A glutamate in a loop of the target, a bacterial GAF domain-containing protein, sits where the binding loops of this nanobody converge. Nearby helices offer a hydrophobic patch bordered by acidic residues.

Target sequence: MATSAFSALMNVSQLLLEKGFEPGNVTSALGQVGAALDVDRVYIFENSTAPDGKLLCSQRYEWTAASASAQQDNPELRDVPYDEVMPSWVEPLSSGRVLKGAPRDFPSPARELLESQDIRSLLVCPIMLCGEWWGFVGFDDCRTERTWPGEESHVLQALSNALAGSLRHARLRNTLNSVQTQLRGIIERCAATTS

Starting binder: EVQLVESGGGVVQPGRSLRLSCAASGFPFSLYSLHWVRQAPGKGLEWIGNINRHGETNYNPSLKSLVTISRDDSTNTLYLQMNSLRAEDTAIYYCARQKFMGRPYRGIENLDYWGKGTLVTVSS

A model of the two together, with the target as the first chain:
Amino acid sequence: MATSAFSALMNVSQLLLEKGFEPGNVTSALGQVGAALDVDRVYIFENSTAPDGKLLCSQRYEWTAASASAQQDNPELRDVPYDEVMPSWVEPLSSGRVLKGAPRDFPSPARELLESQDIRSLLVCPIMLCGEWWGFVGFDDCRTERTWPGEESHVLQALSNALAGSLRHARLRNTLNSVQTQLRGIIERCAATTS
Amino acid sequence: EVQLVESGGGVVQPGRSLRLSCAASGFPFSLYSLHWVRQAPGKGLEWIGNINRHGETNYNPSLKSLVTISRDDSTNTLYLQMNSLRAEDTAIYYCARQKFMGRPYRGIENLDYWGKGTLVTVSS
């Protein structure tokens, strides 16, 4: 398990470094780690802020083992309000800490959310982007109340770091492209004015 | 305790319209998807449609032009508007709550609490 998970993590880190933060690459990365750890789902949620200031999260990516139920098209996992659904998650995840447990270890209504996903145990790690709590990545076991030994927690933390690195690179590239487009537009308008 | 109480049923003439209500209590209504289901005499359950916490609706294709589902989160009330009623619309109408944040199916899967129903009889 440790050697296979470590090999998967190395392959995923290389994949994300070389191919970038694209949906297919991200899903492949989740699947390689998920299969190596024999979990049922691996998923990524992205945080956002509602117009009224509420902190939300939305599932953006999922890999699901063949024997497990996929959740990636579940509209209920869009714009989930932390303060109404899982307020106890905000402080630990925003501080860079891992969460783990069975549904019974969480207060309602987070318990019901986890149960509705057929979760018997989960392990969740924040994705930190230069001090910003961007979202989280998680593992679900839908078959057993897995205890998530420290080595498995380290694999998820390393995956989170690889995802954060790839995500930051994608953001910087998009920003550079946007600036280039804006600059070209300014140059063209200035040329037209002098003509 | 979770409660769902339907009202607005009764005897109505064919061609008329009817609005059913479902008063909910005992849970955070605004966070749940809610469904309408009916059962005609001697028949199985027929799913009518749902409305999720975002206000998005899905309907049974055979009923889509005849029904409208809405919700009022300020009064914890689910509504079913039915138009151009026919004798075949005679049924007990139930409101039901979907499992919290569960995948919404076109059907009765994942419904964890049901009301007792309200009878609608379409008769001249």

With each chain numbered sequentially, not by an antibody scheme, that glutamate is E76. All structures and outcomes here are computed predictions, untested by experiment. Each round is compared with the reference, meaning the best design so far, and changes carry forward only where stated.

## Round 1: position 100

The change is F to D at position 100 in CDR3, where the ring rests against target V85, P109, E112 and L113. It is computed to be strongly unfavorable, and the binder can no longer be placed reliably. A small, charged side chain is probably a poor match for this largely hydrophobic patch.

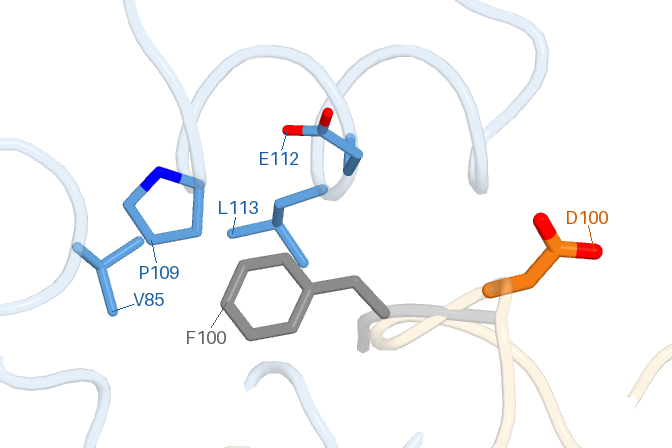
F to D at position 100 beside target V85, P109, E112 and L113, with the old side chain gray, the new one orange and target residues blue. Here and below, any dashes link polar atoms that lie close in one sampled model; a bond that most other predictions lack is treated as absent in the text.

## Round 2: positions 31 and 101

L to N at position 31 in CDR1 accompanies M to Y at position 101 in CDR3. The leucine touches target E84, and the methionine lies against target E76 and L113. The calculation strongly disfavors the pair. Asparagine only grazes E84, while tyrosine extends to target V80 and V85. This round cannot separate their effects.

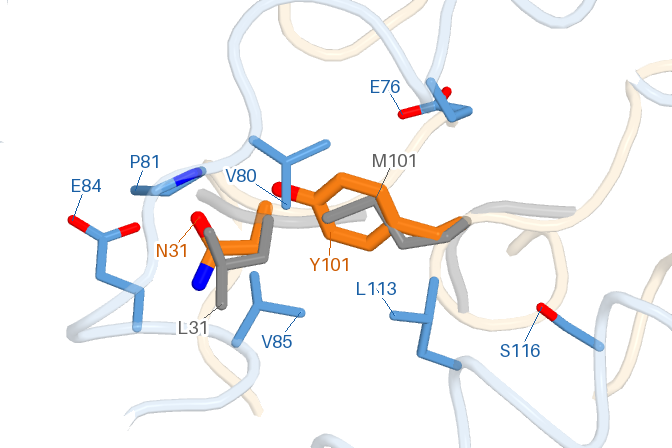
L to N at position 31 and M to Y at position 101, near target E76, V80, E84, V85 and L113.

## Round 3: position 56

E to Y at position 56 in CDR2 replaces the salt-bridge partner of target R78. This is predicted to be harmless, with no gain. Tyrosine finds no lasting contact, and binder H54 loses its hydrogen bonds to the target backbone, suggesting these interactions contribute little.

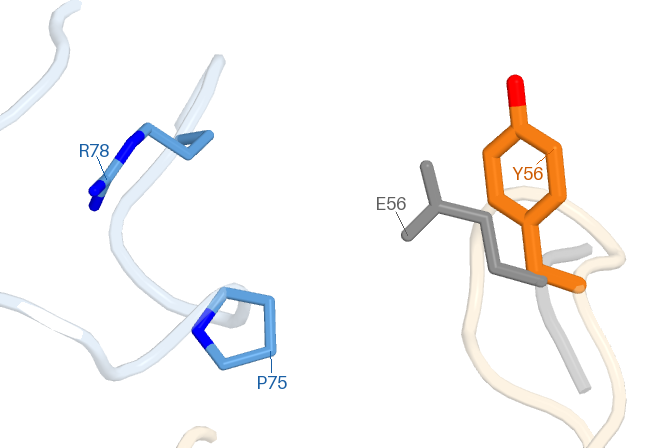
E to Y at position 56, near target P75 and R78.

## Round 4: positions 101 and 102

M to T at position 101 comes with G to Y at position 102. The methionine contacts target E76 and L113, while the glycine skims target N74, E76 and S116. By the model, this variant is less likely to bind. Threonine touches S116, tyrosine lies against target E76, L77, V80, L113 and Q117, and binder F100 loses its backbone hydrogen bond to S116. The tyrosine may be taking over methionine's space at the cost of shifting the loop.

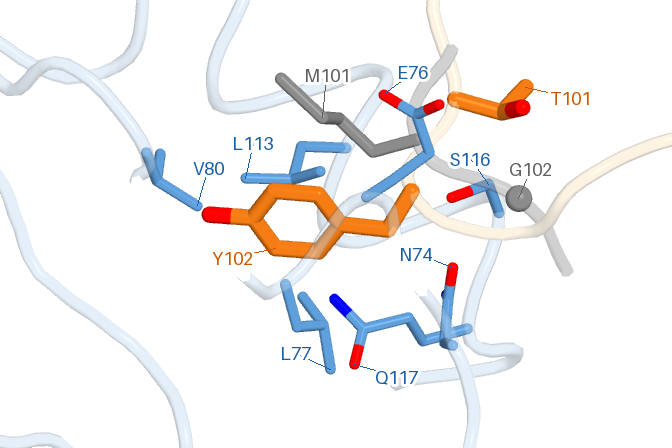
M to T at position 101 and G to Y at position 102, near target E76, L77, V80, L113 and S116.

## Round 5: positions 53 and 101

R to Y at position 53 in CDR2 is paired with M to Y at position 101. The arginine forms a salt bridge with target E76 and hydrogen bonds to the backbone of E76, R78 and D79; the methionine touches target E76 and L113. The combination is predicted to be very harmful. No reliable binding arrangement emerges, so contacts cannot show which change is responsible.

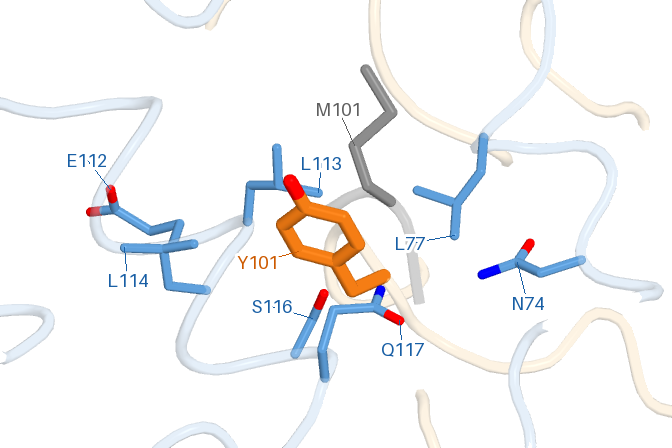
M to Y at position 101, with the variant overlaid on the reference pose, near target N74, L77, L113 and Q117.

## Round 6: position 31

L to F at position 31 enlarges the side chain resting on target E84. The result is computed to be unfavorable. Phenylalanine still touches E84, so the contacts do not explain the loss.

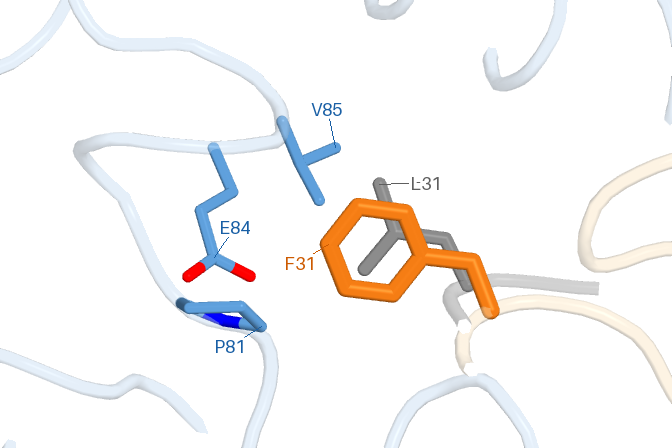
L to F at position 31, near target P81, E84 and V85.

## Round 7: position 54

H to L at position 54 replaces a CDR2 residue that leans on target R78 and hydrogen-bonds to the backbone of P75 and R78. The calculation is essentially indifferent. Leucine stays against R78 without those bonds, so they again appear dispensable.

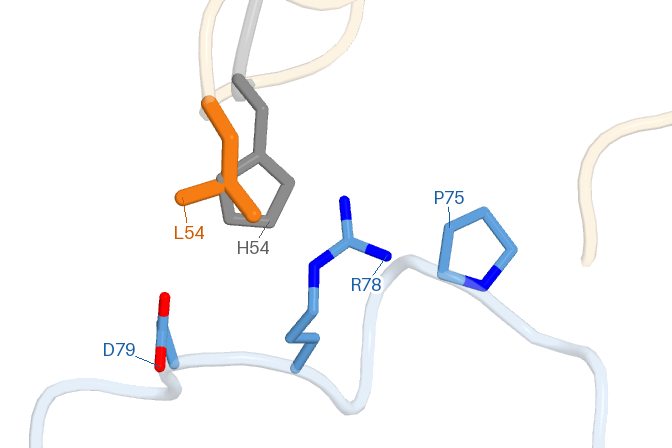
H to L at position 54, near target P75, R78 and D79.

## Round 8: position 101

M to F at position 101 puts a ring where methionine meets target E76 and L113. The change is computed to be neutral. Phenylalanine keeps the backbone hydrogen bonds to target N74 and Q117 and also reaches V80 and V85. There seems to be room for a ring, but little reward for filling it.

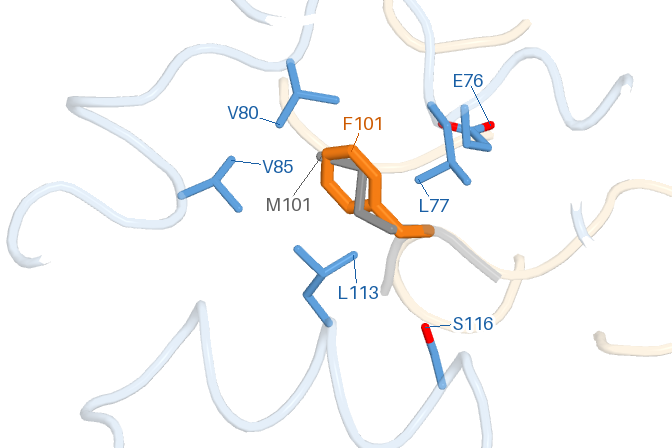
M to F at position 101, near target E76, V80, V85 and L113.

## Round 9: position 53

R to N at position 53 shortens the side chain that engages target E76 and the adjoining backbone. By the model, binding becomes far less likely. Asparagine merely brushes target P75 and E76, probably lacking both the reach and the charge to hold this loop.

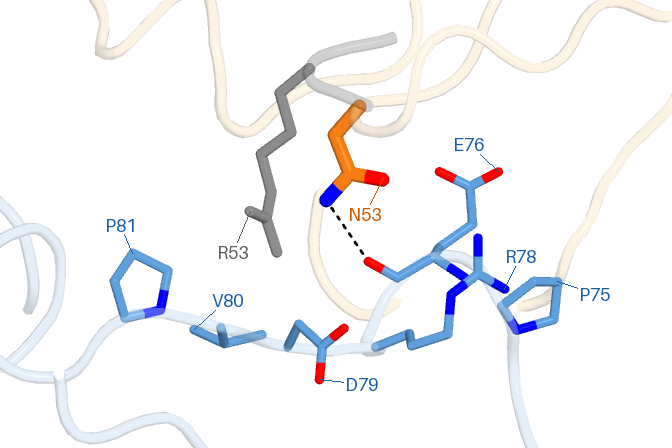
R to N at position 53, near target P75, E76, R78 and D79.

## Round 10: position 30

S to H at position 30 alters a CDR1 residue with no stable target contact. The calculation favors it, and this design becomes the reference. Histidine lies against target E84 and hydrogen-bonds to it, apparently spanning a gap that serine cannot.

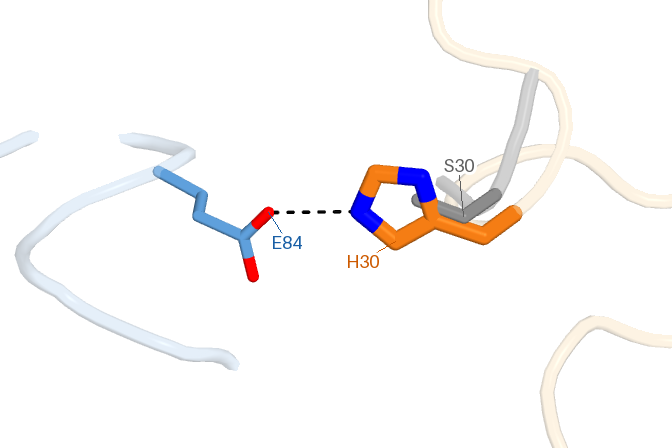
S to H at position 30, beside target E84.

## Round 11: position 102

G to K at position 102 adds a side chain where glycine only skims target N74, E76 and S116. This is predicted to be helpful and is carried forward. Lysine forms a salt bridge with target D118, rests on S116 and hydrogen-bonds to its backbone. A long, positive side chain likely suits this acidic edge.

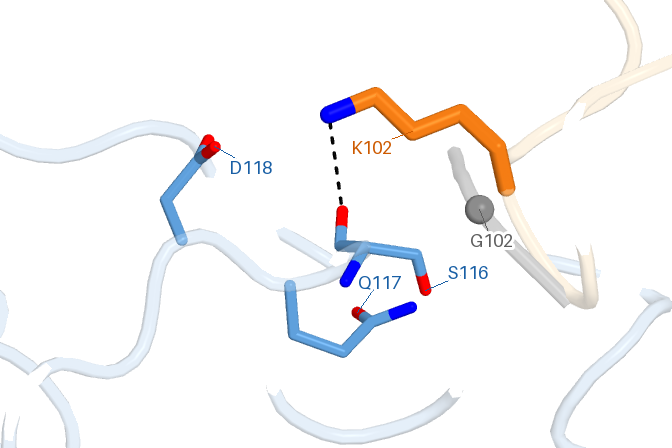
G to K at position 102, near target S116, Q117 and D118.

## Round 12: position 34

L to M at position 34 concerns a CDR1 residue with no persistent target contact. Binding is about as likely as before, by the model. Methionine finds no partner either, consistent with a conservative swap outside the interface.

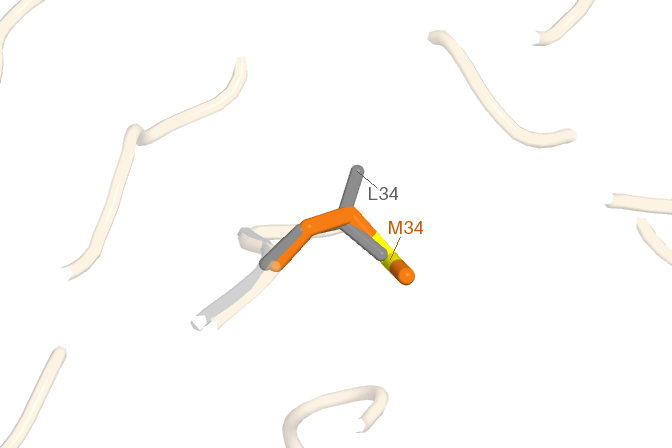
L to M at position 34, with no target residue close enough to draw.

## Round 13: position 53

R to Y at position 53, now alone, replaces the arginine holding target E76 and the loop backbone. It is disfavored by the calculation. Tyrosine keeps hydrogen bonds to the backbone of target E76 and R78, but loses the one to D79 and the salt bridge. Reach without charge seems only a partial substitute.

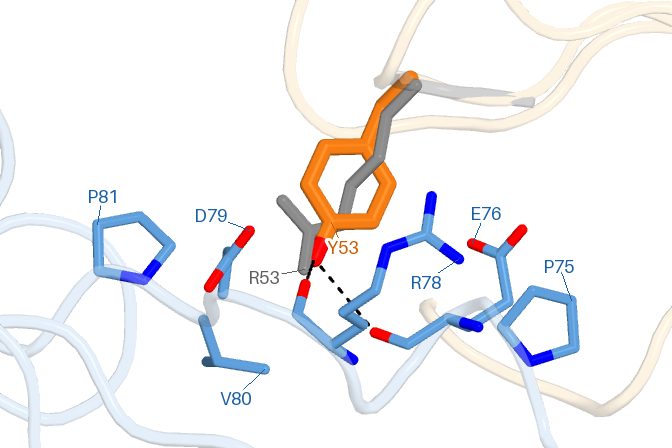
R to Y at position 53, near target E76, R78 and D79.

## Round 14: position 31

L to N at position 31, by itself, makes the residue against target E84 polar. The change is predicted to be harmful. Asparagine hydrogen-bonds to E84, but the packing from both the leucine and binder H30 is lost. Together with round 6, this suggests that leucine's particular shape matters.

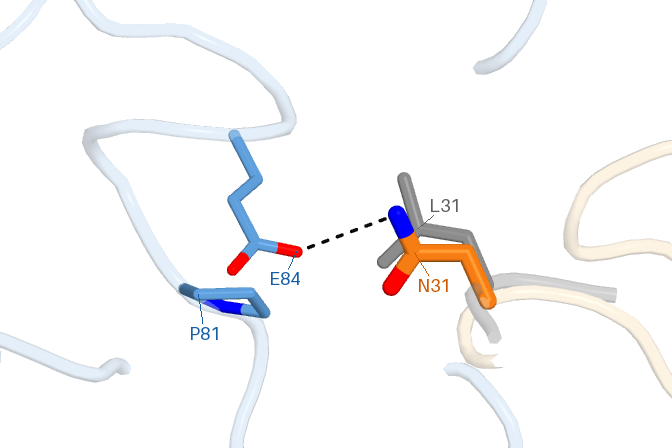
L to N at position 31, near target P81 and E84.

## Round 15: positions 58 and 108

N to E at position 58 in CDR2 joins I to T at position 108 in CDR3. Neither original residue consistently meets the target. The computed effect is negligible, probably because the replacements also stay out of contact.

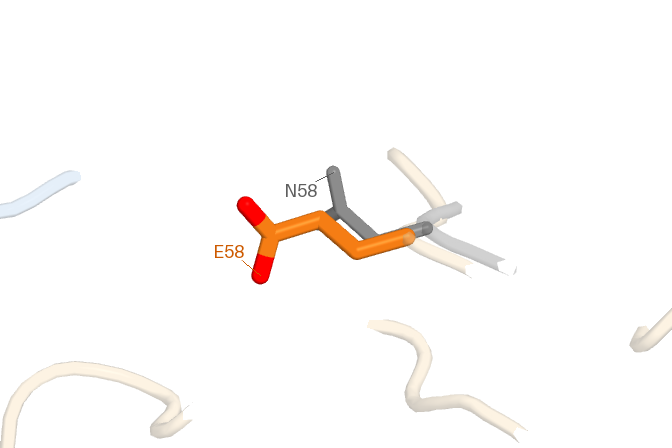
N to E at position 58, with no target residue close enough to draw.

## Round 16: position 101

M to F at position 101 returns, now alongside binder H30 and K102, replacing the methionine against target E76 and L113. It is predicted to be harmless but no better, so methionine stays. The ring again reaches target V80 and V85, apparently without net benefit.

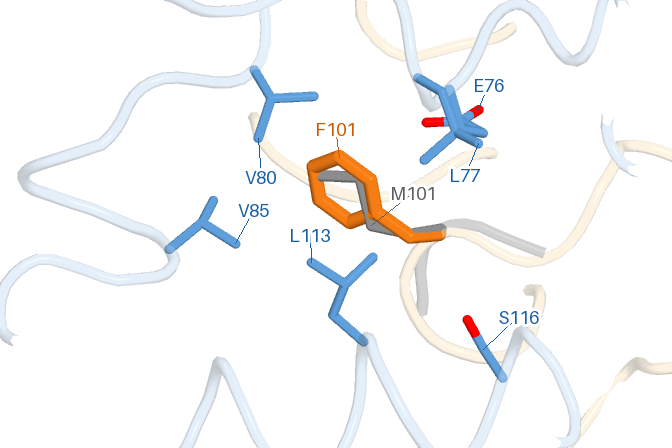
M to F at position 101, beside target E76, V80, V85 and L113.

## Round 17: positions 98 and 103

Q to N at position 98 and R to K at position 103 both alter CDR3. The glutamine has no regular target contact, while the arginine touches target N74 and hydrogen-bonds to the backbone of A70, Q72 and D73. The pair is computed to be favorable, and both are kept. Asparagine remains out of contact, and lysine lies against D73 and N74 without those hydrogen bonds. The contacts do not explain the gain, and neither change can be credited alone.

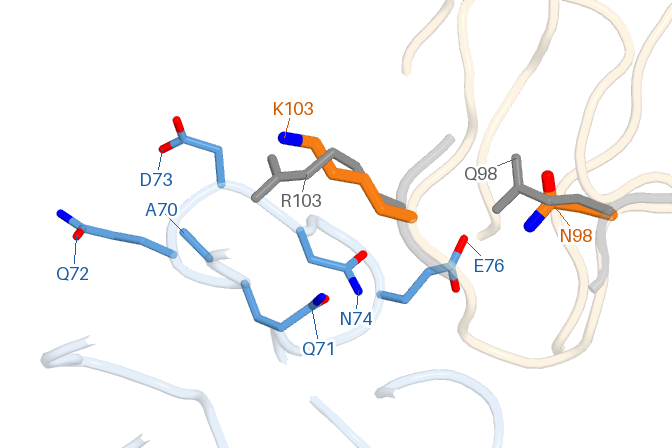
Q to N at position 98 and R to K at position 103, with target A70, Q72, D73 and N74.

## The resulting design

The best design overall comes from round 17 and differs from the start by H30, N98, K102 and K103. By the model, it is far more likely to bind than the starting nanobody, and its interface is confidently predicted.

Final binder: EVQLVESGGGVVQPGRSLRLSCAASGFPFHLYSLHWVRQAPGKGLEWIGNINRHGETNYNPSLKSLVTISRDDSTNTLYLQMNSLRAEDTAIYYCARNKFMKKPYRGIENLDYWGKGTLVTVSS

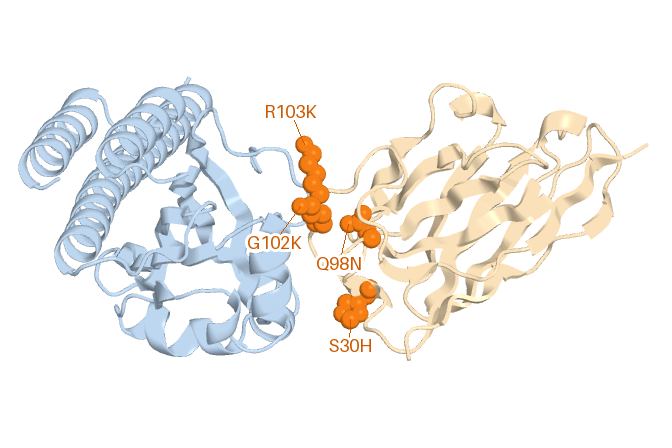
The final complex, with the target pale blue, the binder pale orange and side chains that differ from the start as orange spheres.

The predictions favor a binder with two anchors: R53, whose length and charge suit target E76 and its loop, and F100, whose ring covers the patch around target V85 and L113. Position 101 accepts hydrophobic methionine or phenylalanine. At the acidic edges, they favor binder H30 and L31 against target E84, and binder K102 against target D118. Binder N98 and K103 are supported only as a pair, while positions 54 and 56 tolerate the replacements tried.

The calculation argues against aspartate at 100, uncharged replacements at 53, and either phenylalanine or asparagine at 31. Tyrosine at 101 or 102 and threonine at 101 also deserve caution, though they appear only in disfavored combinations and never alone.